# Side-chain choices for a minibinder against a ChaN domain

The target is a bacterial haem-binding uptake protein with a Tiki superfamily ChaN domain, or possibly just one domain of it: MIQEYSFGKIKIDDNEYNHDVQLMAGEVMPWRRAESHFFTQDELIGVIKGRTPKIIVIGNGHDGVMKVDQKVVDYCHENNIELKMDITGRAKDIYNELDEQKKEVLGLFHLTC

The starting design is a 77-residue minibinder: QDLSPEQARAVSEIRYDGRWARLERVGDDPNARRFVFDGETFEARLRKTDSGNIYVMVRDPAGTTTARAYDLRLENQ

Here is the predicted structure of the unmutated complex.
Amino acid sequence: MIQEYSFGKIKIDDNEYNHDVQLMAGEVMPWRRAESHFFTQDELIGVIKGRTPKIIVIGNGHDGVMKVDQKVVDYCHENNIELKMDITGRAKDIYNELDEQKKEVLGLFHLTC
Amino acid sequence: QDLSPEQARAVSEIRYDGRWARLERVGDDPNARRFVFDGETFEARLRKTDSGNIYVMVRDPAGTTTARAYDLRLENQ
């Protein structure tokens, strides 16, 4: 469960992280991209590897500066994945609600701008 | 990618949360739409994949964007 978020910092299950994160089913992993404010289809494919999310929630930064490539949105549609995007402060709440409902949701959270 | 202007103009309604709502144009781009649901205005953008599959990006009044294959109706001339 995501407990707190502020610029550059997220608290999940009593642990604080100061880097971008992937979150699914209580597992936290780093979320790394070639460019800090851009997320690509190839990067999404690498993120999903070995998992079968039905919903992806993307927090695109405190101020929504991170851009999600349209090919990411296209890929999610082609693979029957519902995509939700918002600024990270709201995206974390969307993630928590879906995870509490036991949905197969993957959260991707950009923590800075 | 955008639908062609001809394809986009044919789209008249979106099914949102089990109910049909009329998609109104926003300016000159026929892929940029809006609809009213429960007294609130939603933004919608019509899109297609490289394989031609149509989906919609819907932004709710809170600012959350959801992309999915919403049911659509085509307008009869």

The target site includes a helix (Q70, V73, D74, H77, E78), a strand (E82 to D86) and the helical residues R90 and I94. The binder lays strands 4 and 5 against the helix and pairs strand 6 with the target strand. Binder residues discussed here are numbered below 70, target residues from 70 up.

All structures and outcomes here are computed, not measured, so each binding result is a computational prediction from a modelled interface.

## The strand pairing and the helix beside it

A62L with A69P is flagged as a possible affinity gain over the start. Binder loop position 62 keeps its backbone hydrogen bond to target R90. P69 rests against H77, which alanine only grazed, and binder R68 gains contact with E82. Proline may also stiffen its loop, but neither substitution is tested alone. Both enter the running best.

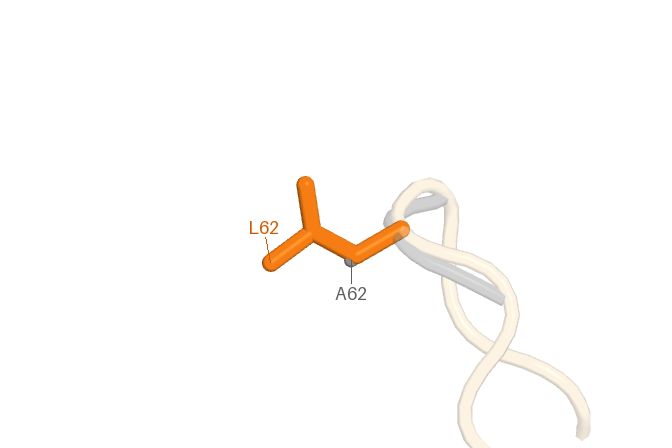
A62L, with no target residue near enough to draw; close-ups show old side chains in gray, new ones in orange and target residues in blue. In every panel, a dashed line is a polar contact in that particular model; the text goes by what most predictions agree on, which may be fewer bonds.

Predicted affinity following Y55N with T66A turns out far lower. Binder Y55 lay across target V73, D74 and H77, hydrogen-bonding to Q70 and D74, while T66 touched E82 and hydrogen-bonded to K84. The candidate cannot be placed reliably, so its contacts are unknown. Removing a ring and a hydroxyl plausibly weakens both halves of the interface.

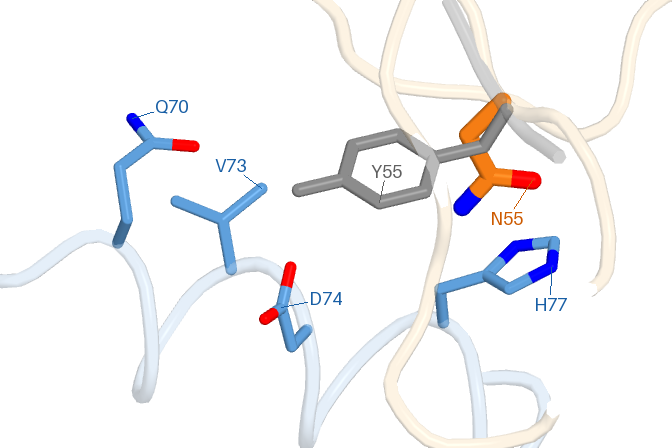
Y55N overlaid on the earlier pose, with target Q70, V73, D74 and H77.

With T64A and A67P, the complex is predicted to form far less readily, and its geometry is uncertain. Binder T64 hydrogen-bonded to target D86 and touched I94, and A67 paired backbones with L83. Alanine lacks the hydroxyl and proline lacks the backbone NH used in strand pairing, so either could be responsible.

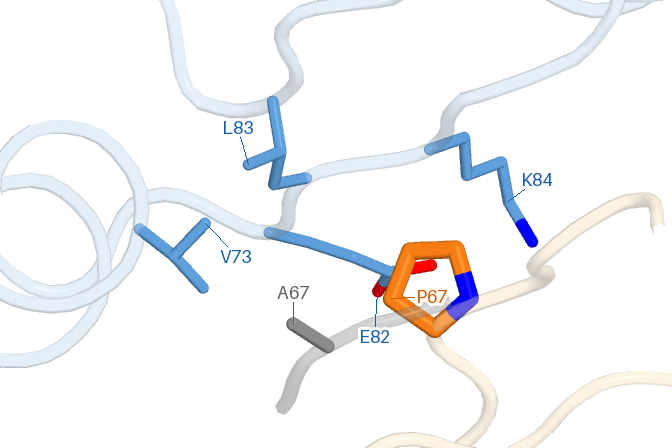
A67P overlaid on the earlier pose, with target V73, E82, L83 and K84.

The bottom line on R47Y with T64N is much poorer predicted binding, without a trustworthy placement. Binder R47 lay against target Q70 and hydrogen-bonded to it. Tyrosine removes a positive charge near an acidic helix, while asparagine at 64 lacks threonine's strand-friendly branching and a methyl to offer I94.

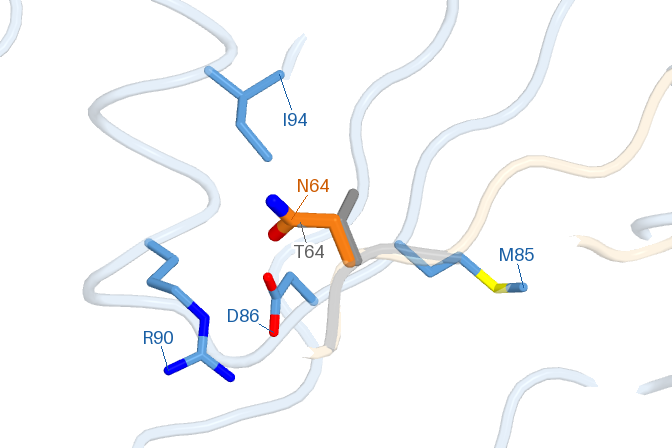
T64N overlaid on the earlier pose, with target M85, D86, R90 and I94.

The T49H, T65F candidate gives a large predicted affinity loss and no dependable binding mode. Binder T49 fitted against target D74 and E78, hydrogen-bonding to the latter, and T65 met M85 through both backbone pairing and packing. Rings may be too bulky for one or both spots.

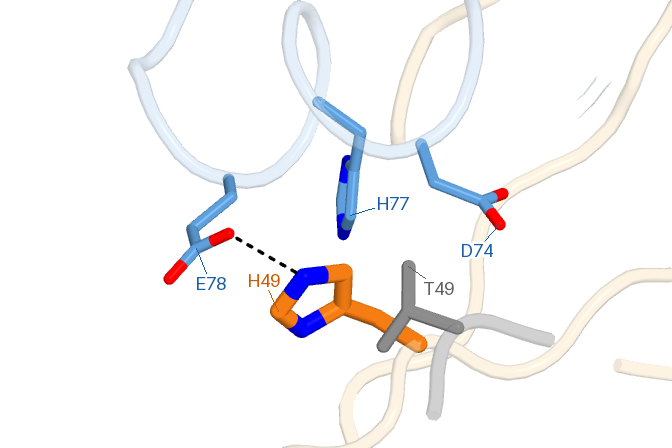
T49H beside target D74, H77 and E78.

## Around E78 and the neighbouring strands

Grafting S51H onto the running best improves its predicted grip. Serine in this binder loop hydrogen-bonded to target E78, whereas histidine only brushes it in this model, so the contacts do not explain the gain. H51 is carried forward.

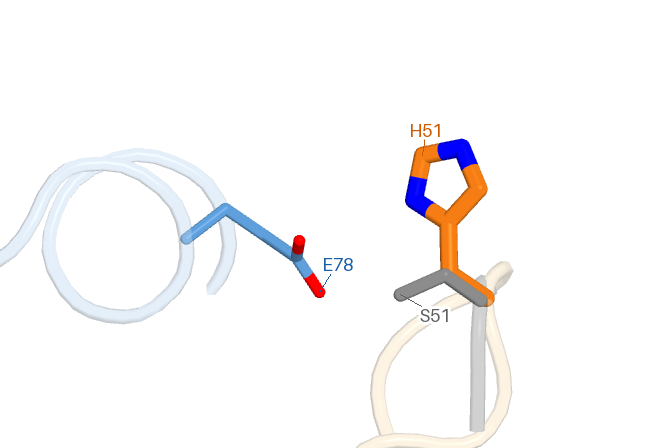
S51H beside target E78.

I54H with A67S is flagged for a possible large affinity loss. Binder position 54 still just skims target H77, and 67 still pairs with the L83 backbone. With contacts unchanged, the cause is unclear, though the more polar side chains may suit the binder's fold or the paired strands poorly.

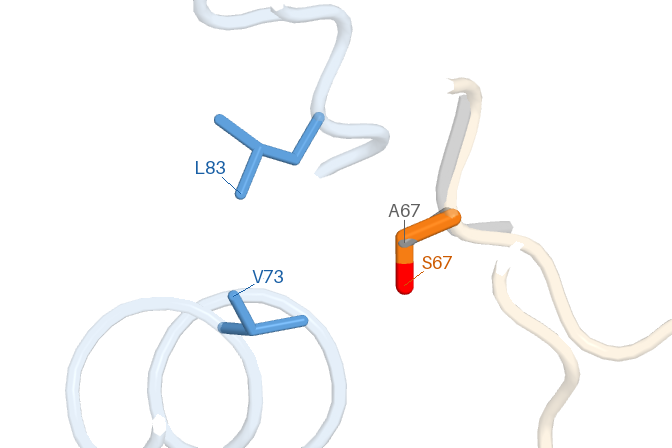
A67S beside target V73 and L83.

After N53R with L62Q, computed affinity comes out lower. Binder N53 hydrogen-bonded to target E78. Arginine forms a salt bridge there and hydrogen-bonds to N80 and the E78 backbone, while Q62 keeps the backbone bond to R90. Binder T49 and I54 also gain contacts with H77, and Y55 with Q70. These additions do not account for the loss, although the cost of ordering long polar side chains and stripping their water might.

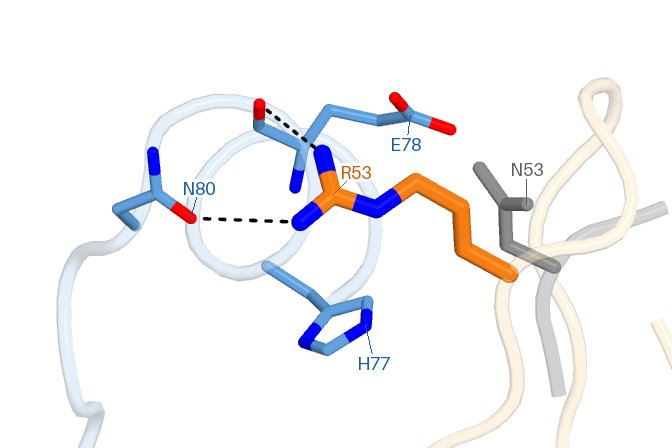
N53R with target H77, E78 and N80.

Upon M57R with R68Y, the modelled complex forms far less readily and has no clear arrangement. Binder M57 covered target V73, and R68 made a salt bridge with E82. The pair puts a charge by a hydrophobic residue and takes one away from an acid, both plausible penalties.

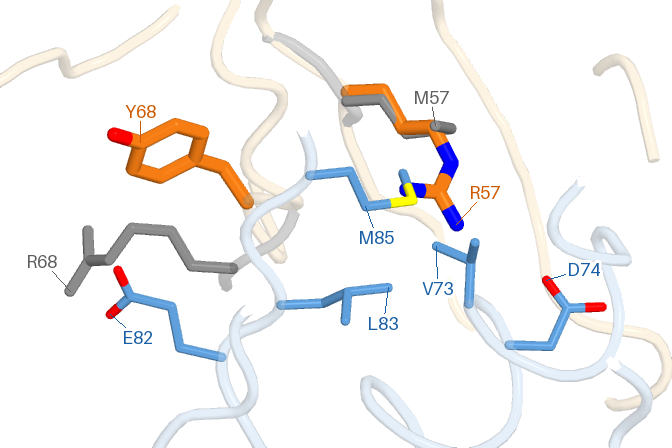
M57R and R68Y overlaid on the earlier pose, with target V73, D74, E82, L83 and M85.

For T66D, the upshot is poorer predicted binding. Binder T66 touched both target E82 and K84. Aspartate turns the K84 hydrogen bond into a salt bridge but loses the E82 contact, and the R68–E82 salt bridge disappears too. An acid beside E82 probably disturbs the local charge balance, and aspartate is also a weak strand former.

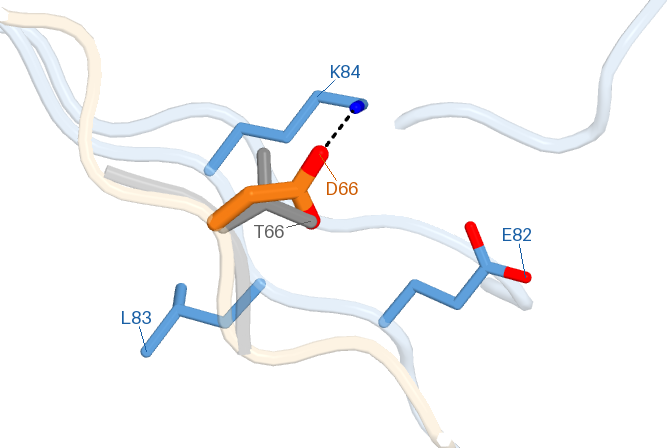
T66D with target E82, L83 and K84.

## The helix face near H77

Combining I54A and Y55V yields a large predicted affinity loss. Binder position 54 remains marginal to target H77. V55 keeps the H77 contact but gives up tyrosine's coverage of V73 and D74 and its hydrogen bond to D74. A new salt bridge from binder R47 to D74 apparently cannot compensate.

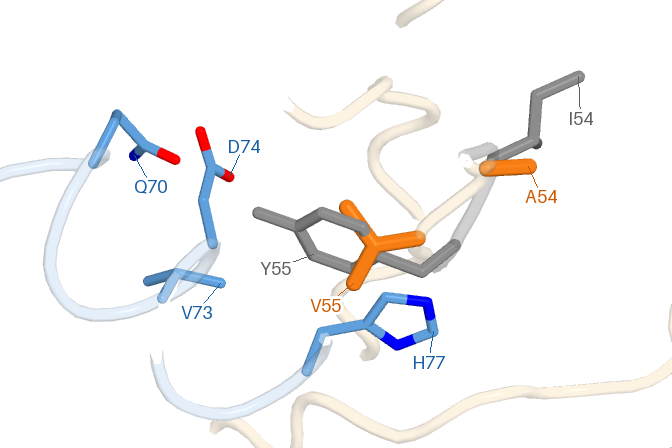
Y55V and I54A with target Q70, V73, D74 and H77.

Adding I54V and Y55N to the running best loosens its predicted grip. V54 only grazes target H77, as isoleucine did, and N55 retains H77 alone. Asparagine can hydrogen-bond, but seems too short to take over tyrosine's role at V73 and D74.

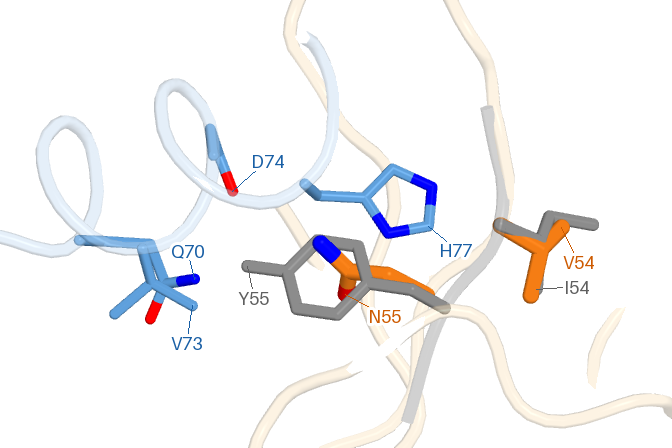
Y55N and I54V with target Q70, V73, D74 and H77.

## Strand 6 and its partners across the site

I54V with G63S draws a flag for possible affinity loss. Binder 54 stays at the fringe of target H77, and S63, like glycine, hardly meets M85, D86 or R90. Y55 even gains a hydrogen bond to Q70. The contacts offer no explanation, though glycine may permit a backbone shape that serine resists.

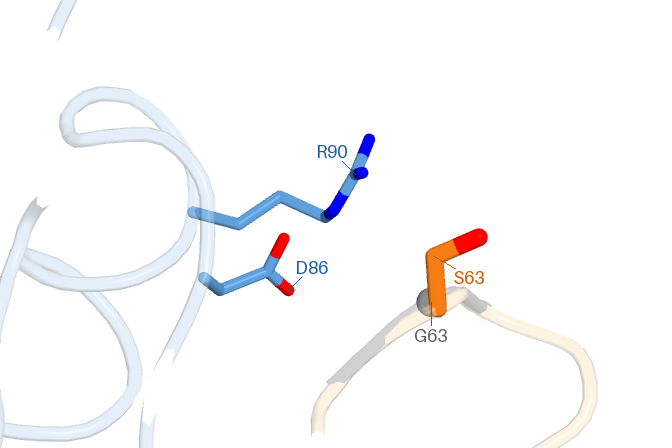
G63S near target D86 and R90.

Expected affinity following L62I with T65I is higher. Binder I62 lies against target R90 in place of the backbone hydrogen bond. I65 preserves the pairing and packing with M85, and its branched, nonpolar side chain should suit both a strand and a methionine neighbour. Binder R47 also gains a salt bridge to D74, and Y55 a hydrogen bond to that residue's backbone. The credit cannot be divided, and both substitutions join the running best.

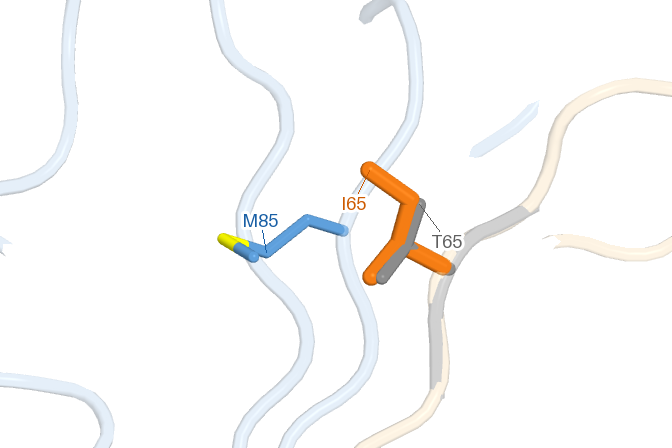
T65I beside target M85.

With N53A and Y55V, the complex is expected to form less readily. Binder N53, by now only skimming target H77 and E78, loses E78 on becoming alanine. V55 again keeps only H77, and binder T49 and H51 lose their packing against E78. The hold on the helix appears to slacken broadly.

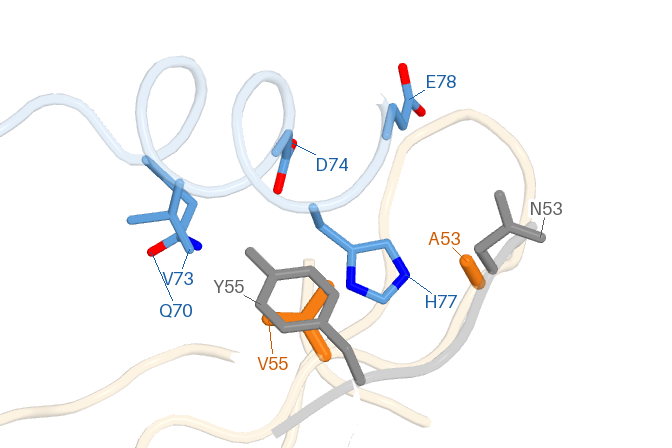
Y55V and N53A with target Q70, V73, D74, H77 and E78.

The verdict on T64I is much poorer predicted binding. Isoleucine keeps the binder's branching and its contact with target I94, but loses the hydrogen bond to D86. This lone substitution suggests that threonine's hydroxyl matters, although added bulk could contribute. It also fits the predicted losses in the candidates carrying T64A and T64N.

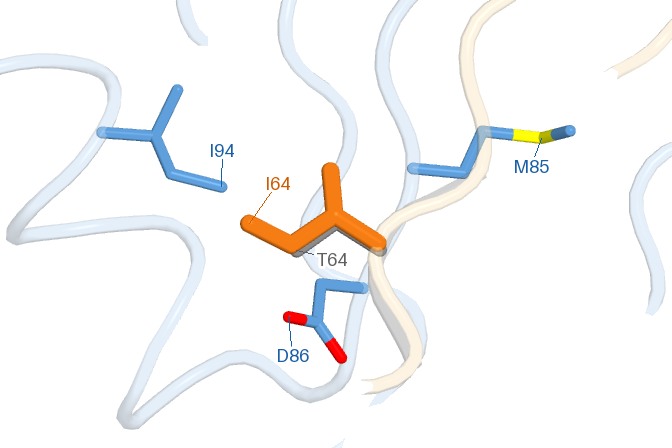
T64I with target M85, D86 and I94.

## What this target wants from a binder

The best design overall carries S51H, A62I, T65I and A69P. It has a confidently modelled interface and is predicted to bind far better than the start: QDLSPEQARAVSEIRYDGRWARLERVGDDPNARRFVFDGETFEARLRKTDHGNIYVMVRDPIGTITARPYDLRLENQ

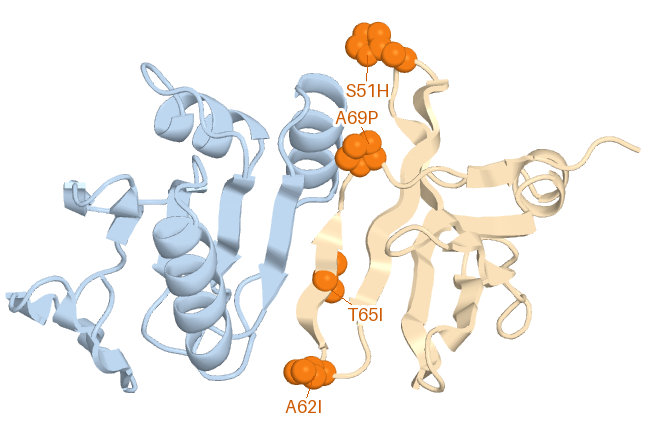
The final complex, with the target pale blue, the binder pale orange and side chains that differ from the start as orange spheres.

Along the target strand, the predictions favor backbone pairing from binder 65 to M85 and from 67 to L83, with isoleucine at 65 and alanine at 67. They favor threonine at 64 for D86 and I94, threonine at 66 for E82 and K84, and arginine at 68 for E82. Nearby, I62 lies against R90.

On the target helix, they favor tyrosine at binder 55, spanning V73, D74 and H77, with M57 over V73 and R47 at Q70 and D74. T49 and H51 both hydrogen-bond to E78 in the final model.

The clearest things to avoid are isoleucine at 64 and aspartate at 66, each tested alone. Paired substitutions also argue against shrinking Y55, replacing I54, putting proline in the paired strand, or placing rings at 49 and 65. An added salt bridge is no guarantee of better predicted binding.